# Side-chain changes at a nanobody interface with a repressor-like domain

## The starting design

The starting design is a 122-residue nanobody (VHH) modelled against the lambda repressor-like DNA-binding domain of a predicted transcriptional regulator from Roseospirillum parvum. All structures and outcomes here are computed, and none comes from an assay. Residues are numbered sequentially along each chain.

Target sequence: MNLRAIKHRAIDIRGLLHKRGLTLTGVALAAGLPEAACRVALRQPYYHAEQAIARALDTTAQRLFPERYEPDGTPLHPPKDGSAAAVRPASQKRDCA

Starting nanobody sequence: QVQLQESGGGLVQAGGSLRLSCAASGNTSNIIFSGWYRQAPGKEREFVASILKDSVFFYADSVKGRFTISRDNAKNTVYLQMNSLKPEDTAVYYCAVISRGVQNPYGLSPYWGQGTQVTVSS

Predicted starting complex, target first:
Amino acid sequence: MNLRAIKHRAIDIRGLLHKRGLTLTGVALAAGLPEAACRVALRQPYYHAEQAIARALDTTAQRLFPERYEPDGTPLHPPKDGSAAAVRPASQKRDCA
Amino acid sequence: QVQLQESGGGLVQAGGSLRLSCAASGNTSNIIFSGWYRQAPGKEREFVASILKDSVFFYADSVKGRFTISRDNAKNTVYLQMNSLKPEDTAVYYCAVISRGVQNPYGLSPYWGQGTQVTVSS
Repeated sequence: MNLRAIKHRAIDIRGLLHKRGLTLTGVALAAGLPEAACRVALRQPYYHAEQAIARALDTTAQRLFPERYEPDGTPLHPPKDGSAAAVRPASQKRDCA
Repeated sequence: QVQLQESGGGLVQAGGSLRLSCAASGNTSNIIFSGWYRQAPGKEREFVASILKDSVFFYADSVKGRFTISRDNAKNTVYLQMNSLKPEDTAVYYCAVISRGVQNPYGLSPYWGQGTQVTVSS
């Protein structure tokens, strides 16, 4: 996947989320991931963030990131064993308001 | 603008069940996310489960198949049904919501409940 195609997909995904009243940060937080996780997933393989974006857009991660999955949907980048939900909820220090 | 009231915690034997409730009041029309987090003594607060836009559900791997999150929109209440409880589920459980800002729709405002204690004895 070249950089030009990656940028176009990132724009498309942000647009689709925006139409639904969502942001990449909001999706990451809802999935229990670090707040930047979905932004990172736009540039590089990140299984859990891809799954979260796909669920938010009512589609599959394979459809969004076909180069990261086998044709049957098996990830080429599986999560590590014992992976848990995101270690930190959204900015706990900002929640003291 | 949003107030959260948790209830339903308590002491339960391992293998038992509890149902937590989180009633939201105030300006609830802009809520895009409702969820549950927990914090055990000496540990960081961790994600448990959430509902995004009333239709997309997320669960931590440690609770999948045992916990179910749901929402009653008429009551503005989010529930966490906890089955097959284990001692490691012992924690303070916090309800959280995130809403879009009224004056700044690109801003996200988190709101937290005070927490409810769940203690699972062996």

The nanobody sits across a largely nonpolar, helical surface. Its CDR1 residue F33 lies against target L29 and A30, CDR3 residue I98 meets L29, and framework F47 covers target A30, A31 and G32. Binder Y37 and S50 hydrogen-bond to the backbone of target L29 and A30, respectively.

In CDR2, L52 and K53 meet target L22, V56 rests on target R55 and A56, and the F57 backbone hydrogen-bonds to R55. Binder F58 spans target A30, A31, A52 and R55.

Each trial changes the nanobody and is compared with the reference, the best design up to that point.

## CDR2 and the neighbouring CDR3 edge

Trial 1 makes L52F in CDR2, and the predicted outcome is a loss of affinity. The leucine lies against target L22 and A30, whereas the phenylalanine variant cannot be placed on the target with confidence. A rigid ring may be too bulky for this space.

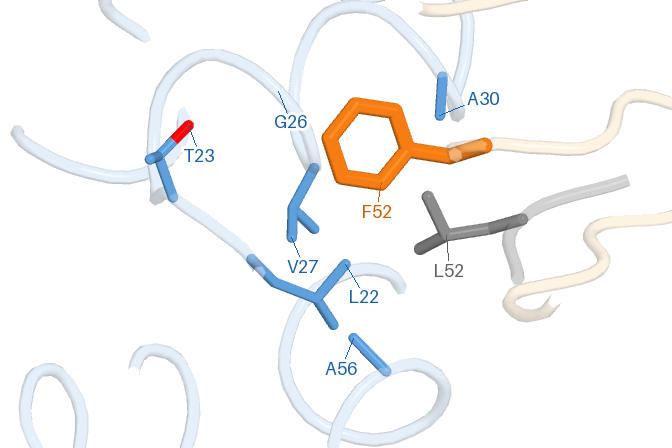
L52F near target L22, A30 and A56, with the old side chain gray, the new one orange and target residues blue. Here and below, any dashes link polar atoms that lie close in one sampled model; a bond that most other predictions lack is treated as absent in the text.

In trial 2, the expected outcome of F58V in CDR2 is a loss of binding. The phenylalanine covers target A30, A31, A52 and R55, and with valine no reliable complex emerges. Alanines leave room for a broad ring to lie close to a helix, and valine is probably too short to cover the same area.

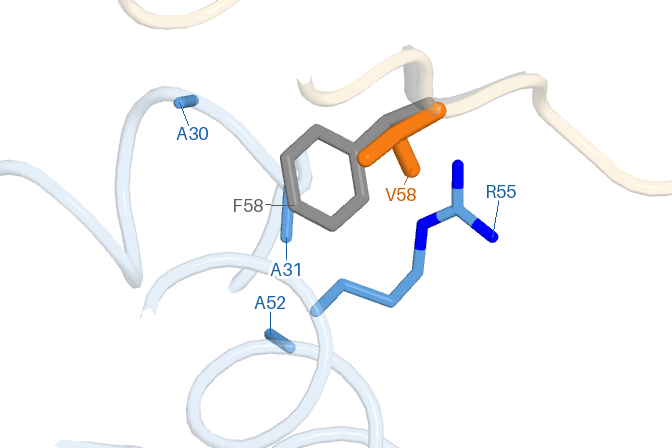
F58V laid onto the reference pose, with target A30, A31, A52 and R55.

If the binder undergoes L108Y in CDR3, as in trial 3, the complex is predicted to form about as readily. The leucine only grazes target T23 and G26. The tyrosine finds no lasting contact and the binder shifts, so there is apparently little to lose here. The change is not kept.

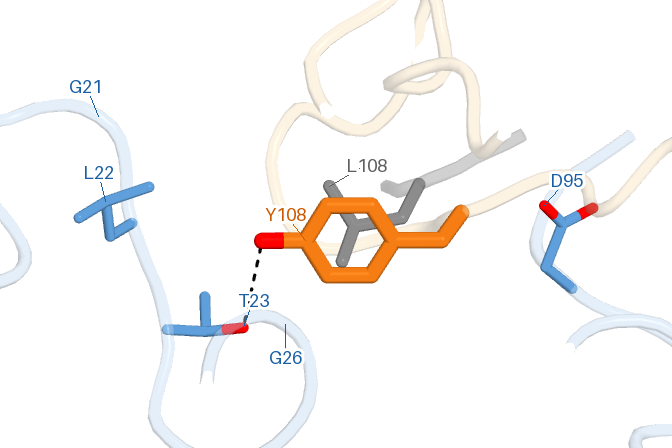
L108Y with target G21, L22, T23 and G26.

With L52V in trial 4, the binder is expected to bind about as strongly. Valine keeps the contact with target L22 but not A30, the pose moves, and binder K53 loses L22. Position 52 seems to tolerate a smaller aliphatic group better than an aromatic one. Leucine stays.

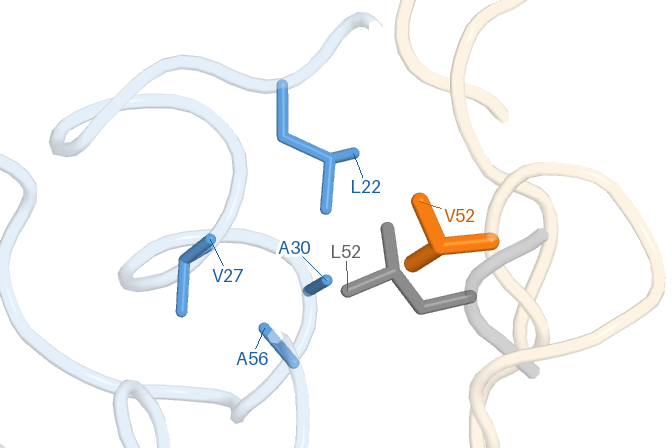
L52V with target L22, V27, A30 and A56.

Per the model, K53M and F57Q in CDR2 with R100L in CDR3 lower affinity in trial 5. In the reference, K53 meets target L22, the F57 backbone bonds to R55, and R100 brushes G21. The variant, which lacks two positive charges, has no dependable pose. The loss cannot be assigned to any one change.

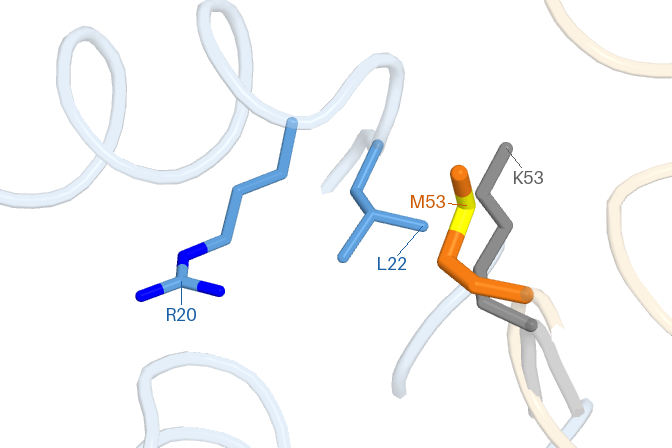
K53M with target R20 and L22.

Trial 6 examines Y106G in CDR3, and predicted binding is essentially unaffected. The pose shifts, but neither tyrosine nor glycine holds a contact with the target, which suggests that the ring contributes little. The starting design remains the reference.

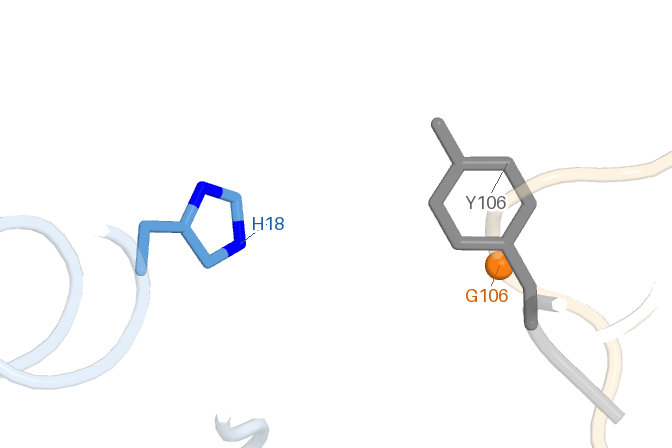
Y106G with target H18.

For F57T in CDR2, trial 7, the predicted outcome is a large gain of affinity. The hydrogen bond to target R55 survives, as a backbone bond can when the side chain changes. The binder settles differently: its D54 gains a salt bridge with target R20, while Y37 and I98 lose target L29.

Threonine is small, polar and well suited to extended backbone, and it may help by letting CDR2 seat differently, since it adds no contact itself. F57T is carried forward in the new reference.

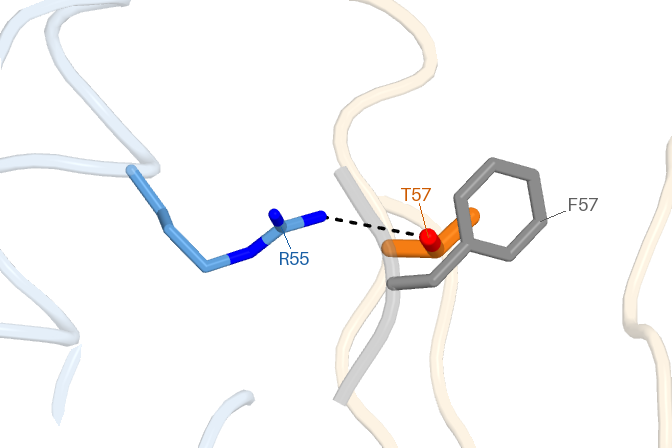
F57T with target R55.

In trial 8, the computed outcome of Y106G on this reference is no real change in binding. Again, neither residue engages the target steadily, and the tyrosine is retained.

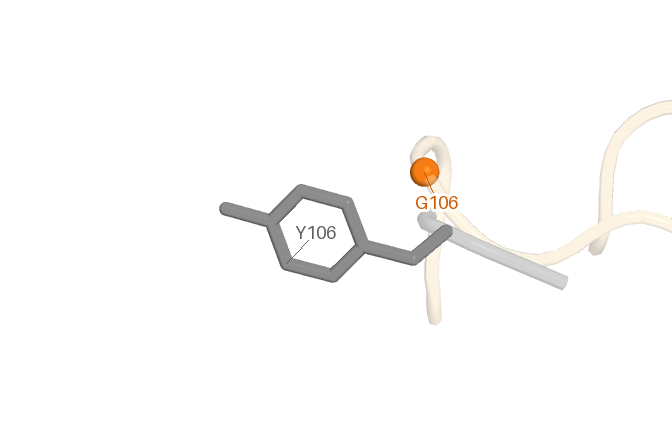
Y106G, with no target residue close enough to be drawn.

## Contacts with the target helices

If the binder undergoes D54S and F58G in CDR2 with L108M in CDR3, as in trial 9, the complex is predicted to form far less readily. In the reference, D54 pairs with target R20, F58 covers the alanine patch and R55, and L108 now rests on target T25. The variant has no confident placement. Removal of the ring is a plausible cause given trial 2, but it is not isolated here.

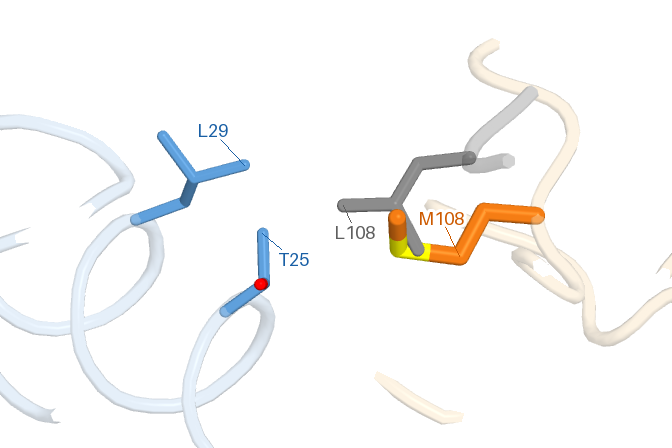
L108M laid onto the reference pose, with target T25 and L29.

With S50W, T57V and F58M in CDR2, trial 10, the binder is expected to bind far less strongly. Reference S50 sits against target A30 and bonds to its backbone, T57 bonds to R55, and F58 covers the adjoining patch. The model cannot settle on a pose for the variant. Tryptophan may crowd the space that serine fits, and methionine lacks a flat ring, but their effects cannot be separated from each other or from T57V.

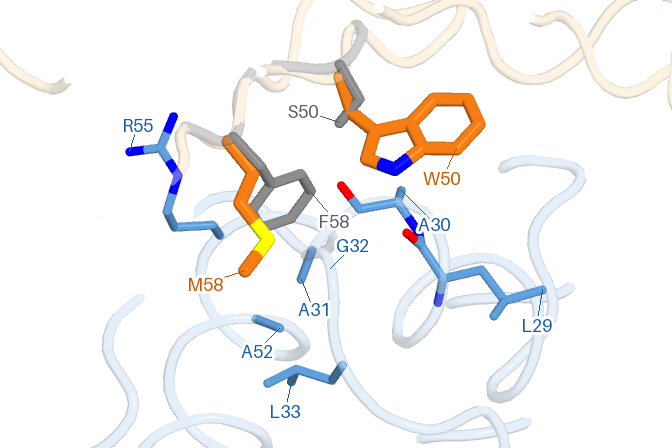
F58M and S50W laid onto the reference pose, with target L29, A30, A31, A52 and R55.

## The CDR loops around the central patch

Per the model, G107R in CDR3 lowers affinity in trial 11. Neither residue makes a persistent contact with the target, so contacts do not explain the loss. Glycine may permit a loop shape that arginine disfavors.

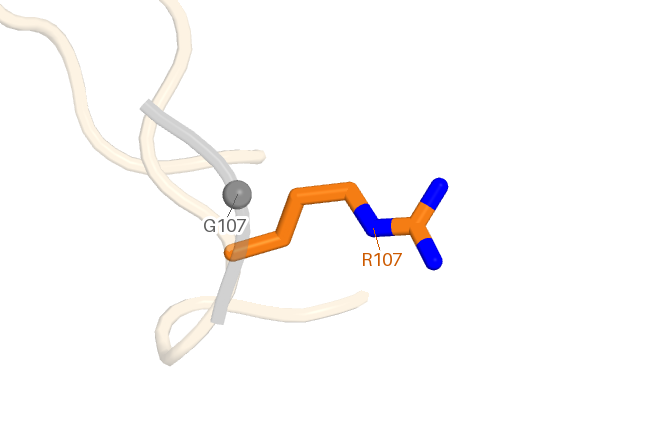
G107R, with no target residue close enough to be drawn.

Trial 12 examines V102P in CDR3, and predicted binding is diminished. This position also lacks a steady target contact before and after. Proline restricts the backbone and removes an amide hydrogen, so an indirect effect on the loop is possible.

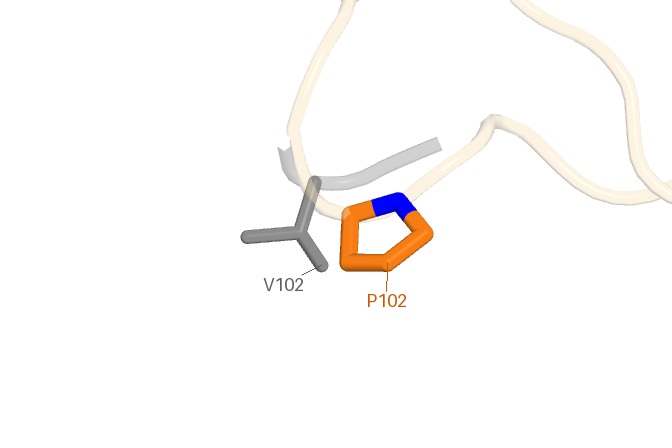
V102P, with no target residue close enough to be drawn.

Trial 13 combines I31T in CDR1, D54T in CDR2 and Y106G in CDR3, and the predicted outcome is a large gain of affinity. Binder positions 31 and 106 have no stable target contact in either form. T54 gives up the salt bridge and only skims target R20 and L22, while binder I32 gains a contact with L22.

The salt bridge is evidently dispensable in this combination. Y106G alone was neutral twice, but no single change can be credited with the gain. All three are carried forward in the new reference.

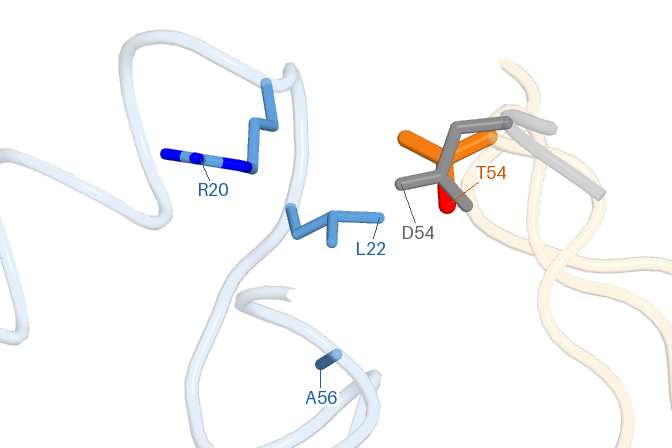
D54T with target R20, L22 and A56.

## The alanine patch and the G21–L22 loop

In trial 14, the expected outcome of F58L is a large loss of binding. Leucine still meets target A30, A31 and R55 but no longer reaches A52. Elsewhere, binder I32 loses target L22, and R100 loses the hydrogen bond it makes to the G21 backbone in the reference. Hydrophobicity alone seems insufficient at position 58, where the ring's shape may help position the whole binder.

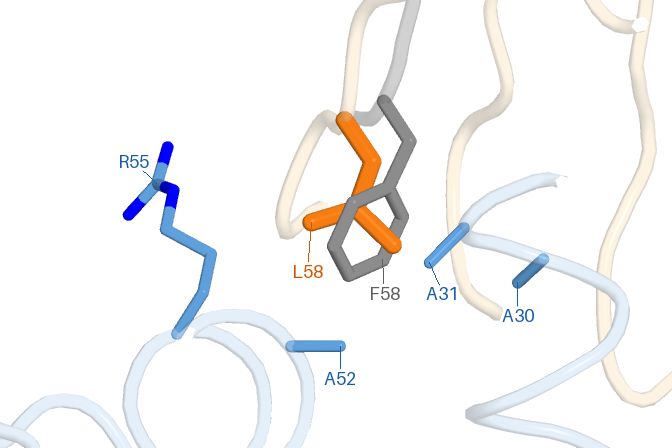
F58L with target A30, A31, A52 and R55.

If the binder undergoes L52D, T54Y and T57L in CDR2, as in trial 15, the complex is predicted to form far less readily. Reference L52 lies against target L22 and A56, T54 skims R20 and L22, and T57 bonds to R55. No trustworthy pose is found for the variant. Burying aspartate against nonpolar residues is generally costly, though the larger side chains at 54 and 57 could also contribute.

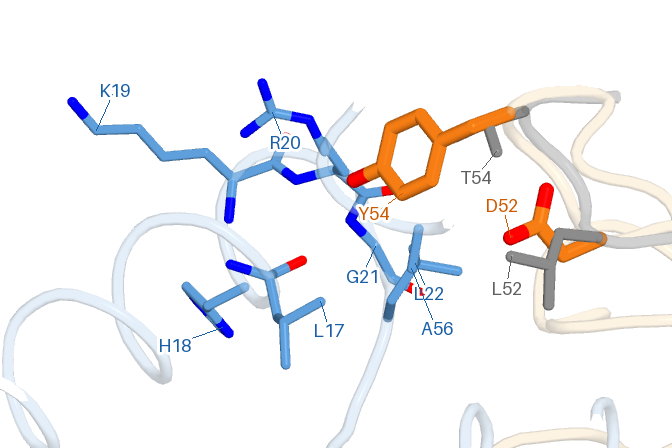
L52D and T54Y laid onto the reference pose, with target R20, G21, L22 and A56.

With R100A in CDR3, trial 16, the binder is expected to bind about as strongly. Alanine cannot make the arginine's hydrogen bond to the target G21 backbone, and binder I32 also loses target L22. Neither contact therefore appears essential. The change is not kept.

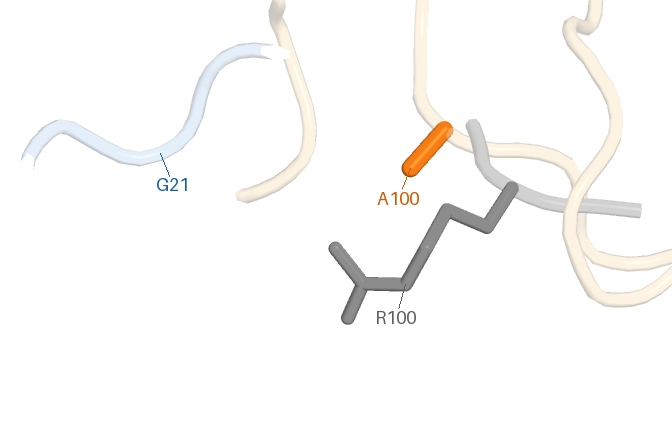
R100A with target G21.

Per the model, L52T and F58W in CDR2 with R100K in CDR3 lower affinity in trial 17. T52 keeps target L22 but loses A56. W58 retains target A30, A31 and R55 and trades A52 for A56, while K100 merely brushes G21 in place of the hydrogen bond. Binder T57 gains a hydrogen bond to R55, and K53 loses G21 and L22. Poorer nonpolar packing may outweigh the added bond, although no change is isolated.

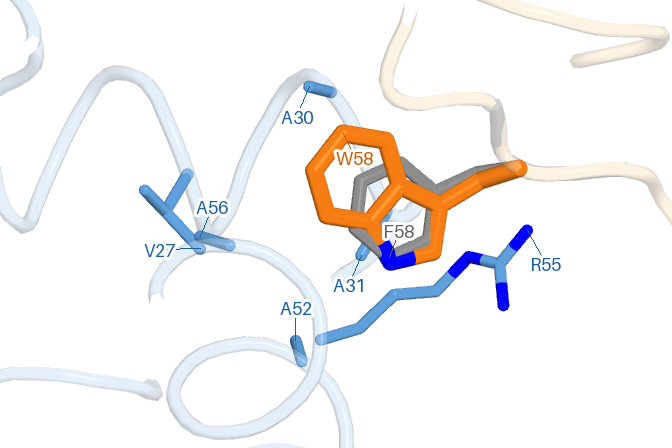
F58W with target A30, A31, A52, R55 and A56.

Trial 18 examines K53T, T57S and F58V in CDR2, and predicted binding is greatly diminished. In the reference, K53 lies along target G21 and L22, T57 bonds to R55, and F58 covers the alanine patch. All three side chains shrink, and the variant yields no reliable pose. F58V was unfavorable alone in trial 2, but the other changes may add to the loss.

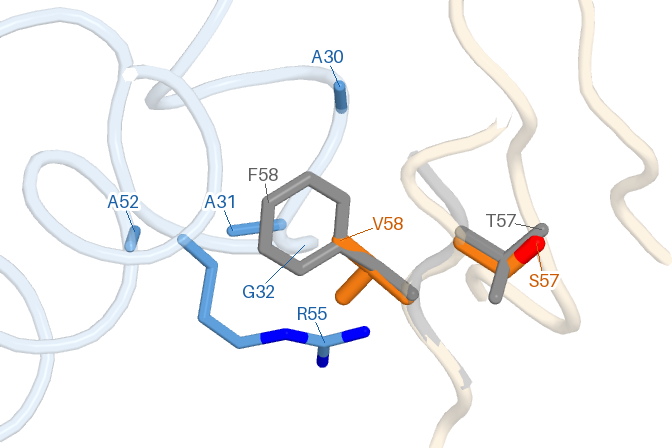
F58V and T57S laid onto the reference pose, with target A30, A31, A52 and R55.

## The final design

The best design overall comes from trial 13 and carries I31T, D54T, F57T and Y106G. Its interface is modelled with confidence, and its predicted binding is far stronger than that of the starting design.

Final nanobody sequence: QVQLQESGGGLVQAGGSLRLSCAASGNTSNTIFSGWYRQAPGKEREFVASILKTSVTFYADSVKGRFTISRDNAKNTVYLQMNSLKPEDTAVYYCAVISRGVQNPGGLSPYWGQGTQVTVSS

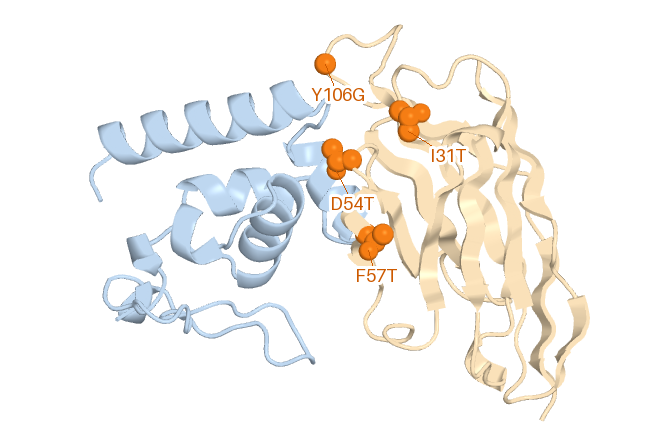
The whole final complex, with the target pale blue, the binder pale orange and side chains that differ from the start as orange spheres.

## What the target wants from a binder

The predictions favor close, nonpolar coverage of the target's alanine-rich helices. The clearest preference is phenylalanine at binder position 58, across target A30, A31, A52 and R55. Valine and leucine each do worse alone, as does every combination that replaces the ring. Binder F33 and F47 extend the coverage and the small S50 bonds to the A30 backbone, although none of these three is tested alone.

Beside target L22, the predictions favor an aliphatic residue at binder position 52, with leucine retained and valine tolerated. Binder I32 and K53 also meet L22, while V56 rests on target R55 and L108 on T25. At position 57, threonine is strongly preferred to phenylalanine and keeps the backbone bond to R55. Neither the salt bridge to target R20 nor the hydrogen bond to G21 appears necessary.

The changes to avoid are replacing F58, placing phenylalanine at 52 and, less certainly, introducing a charge at 52 or bulk at 50. In CDR3, the predictions tolerate loss of the Y106 ring but disfavor proline at 102 and arginine at 107, even though none of these positions holds a steady contact with the target.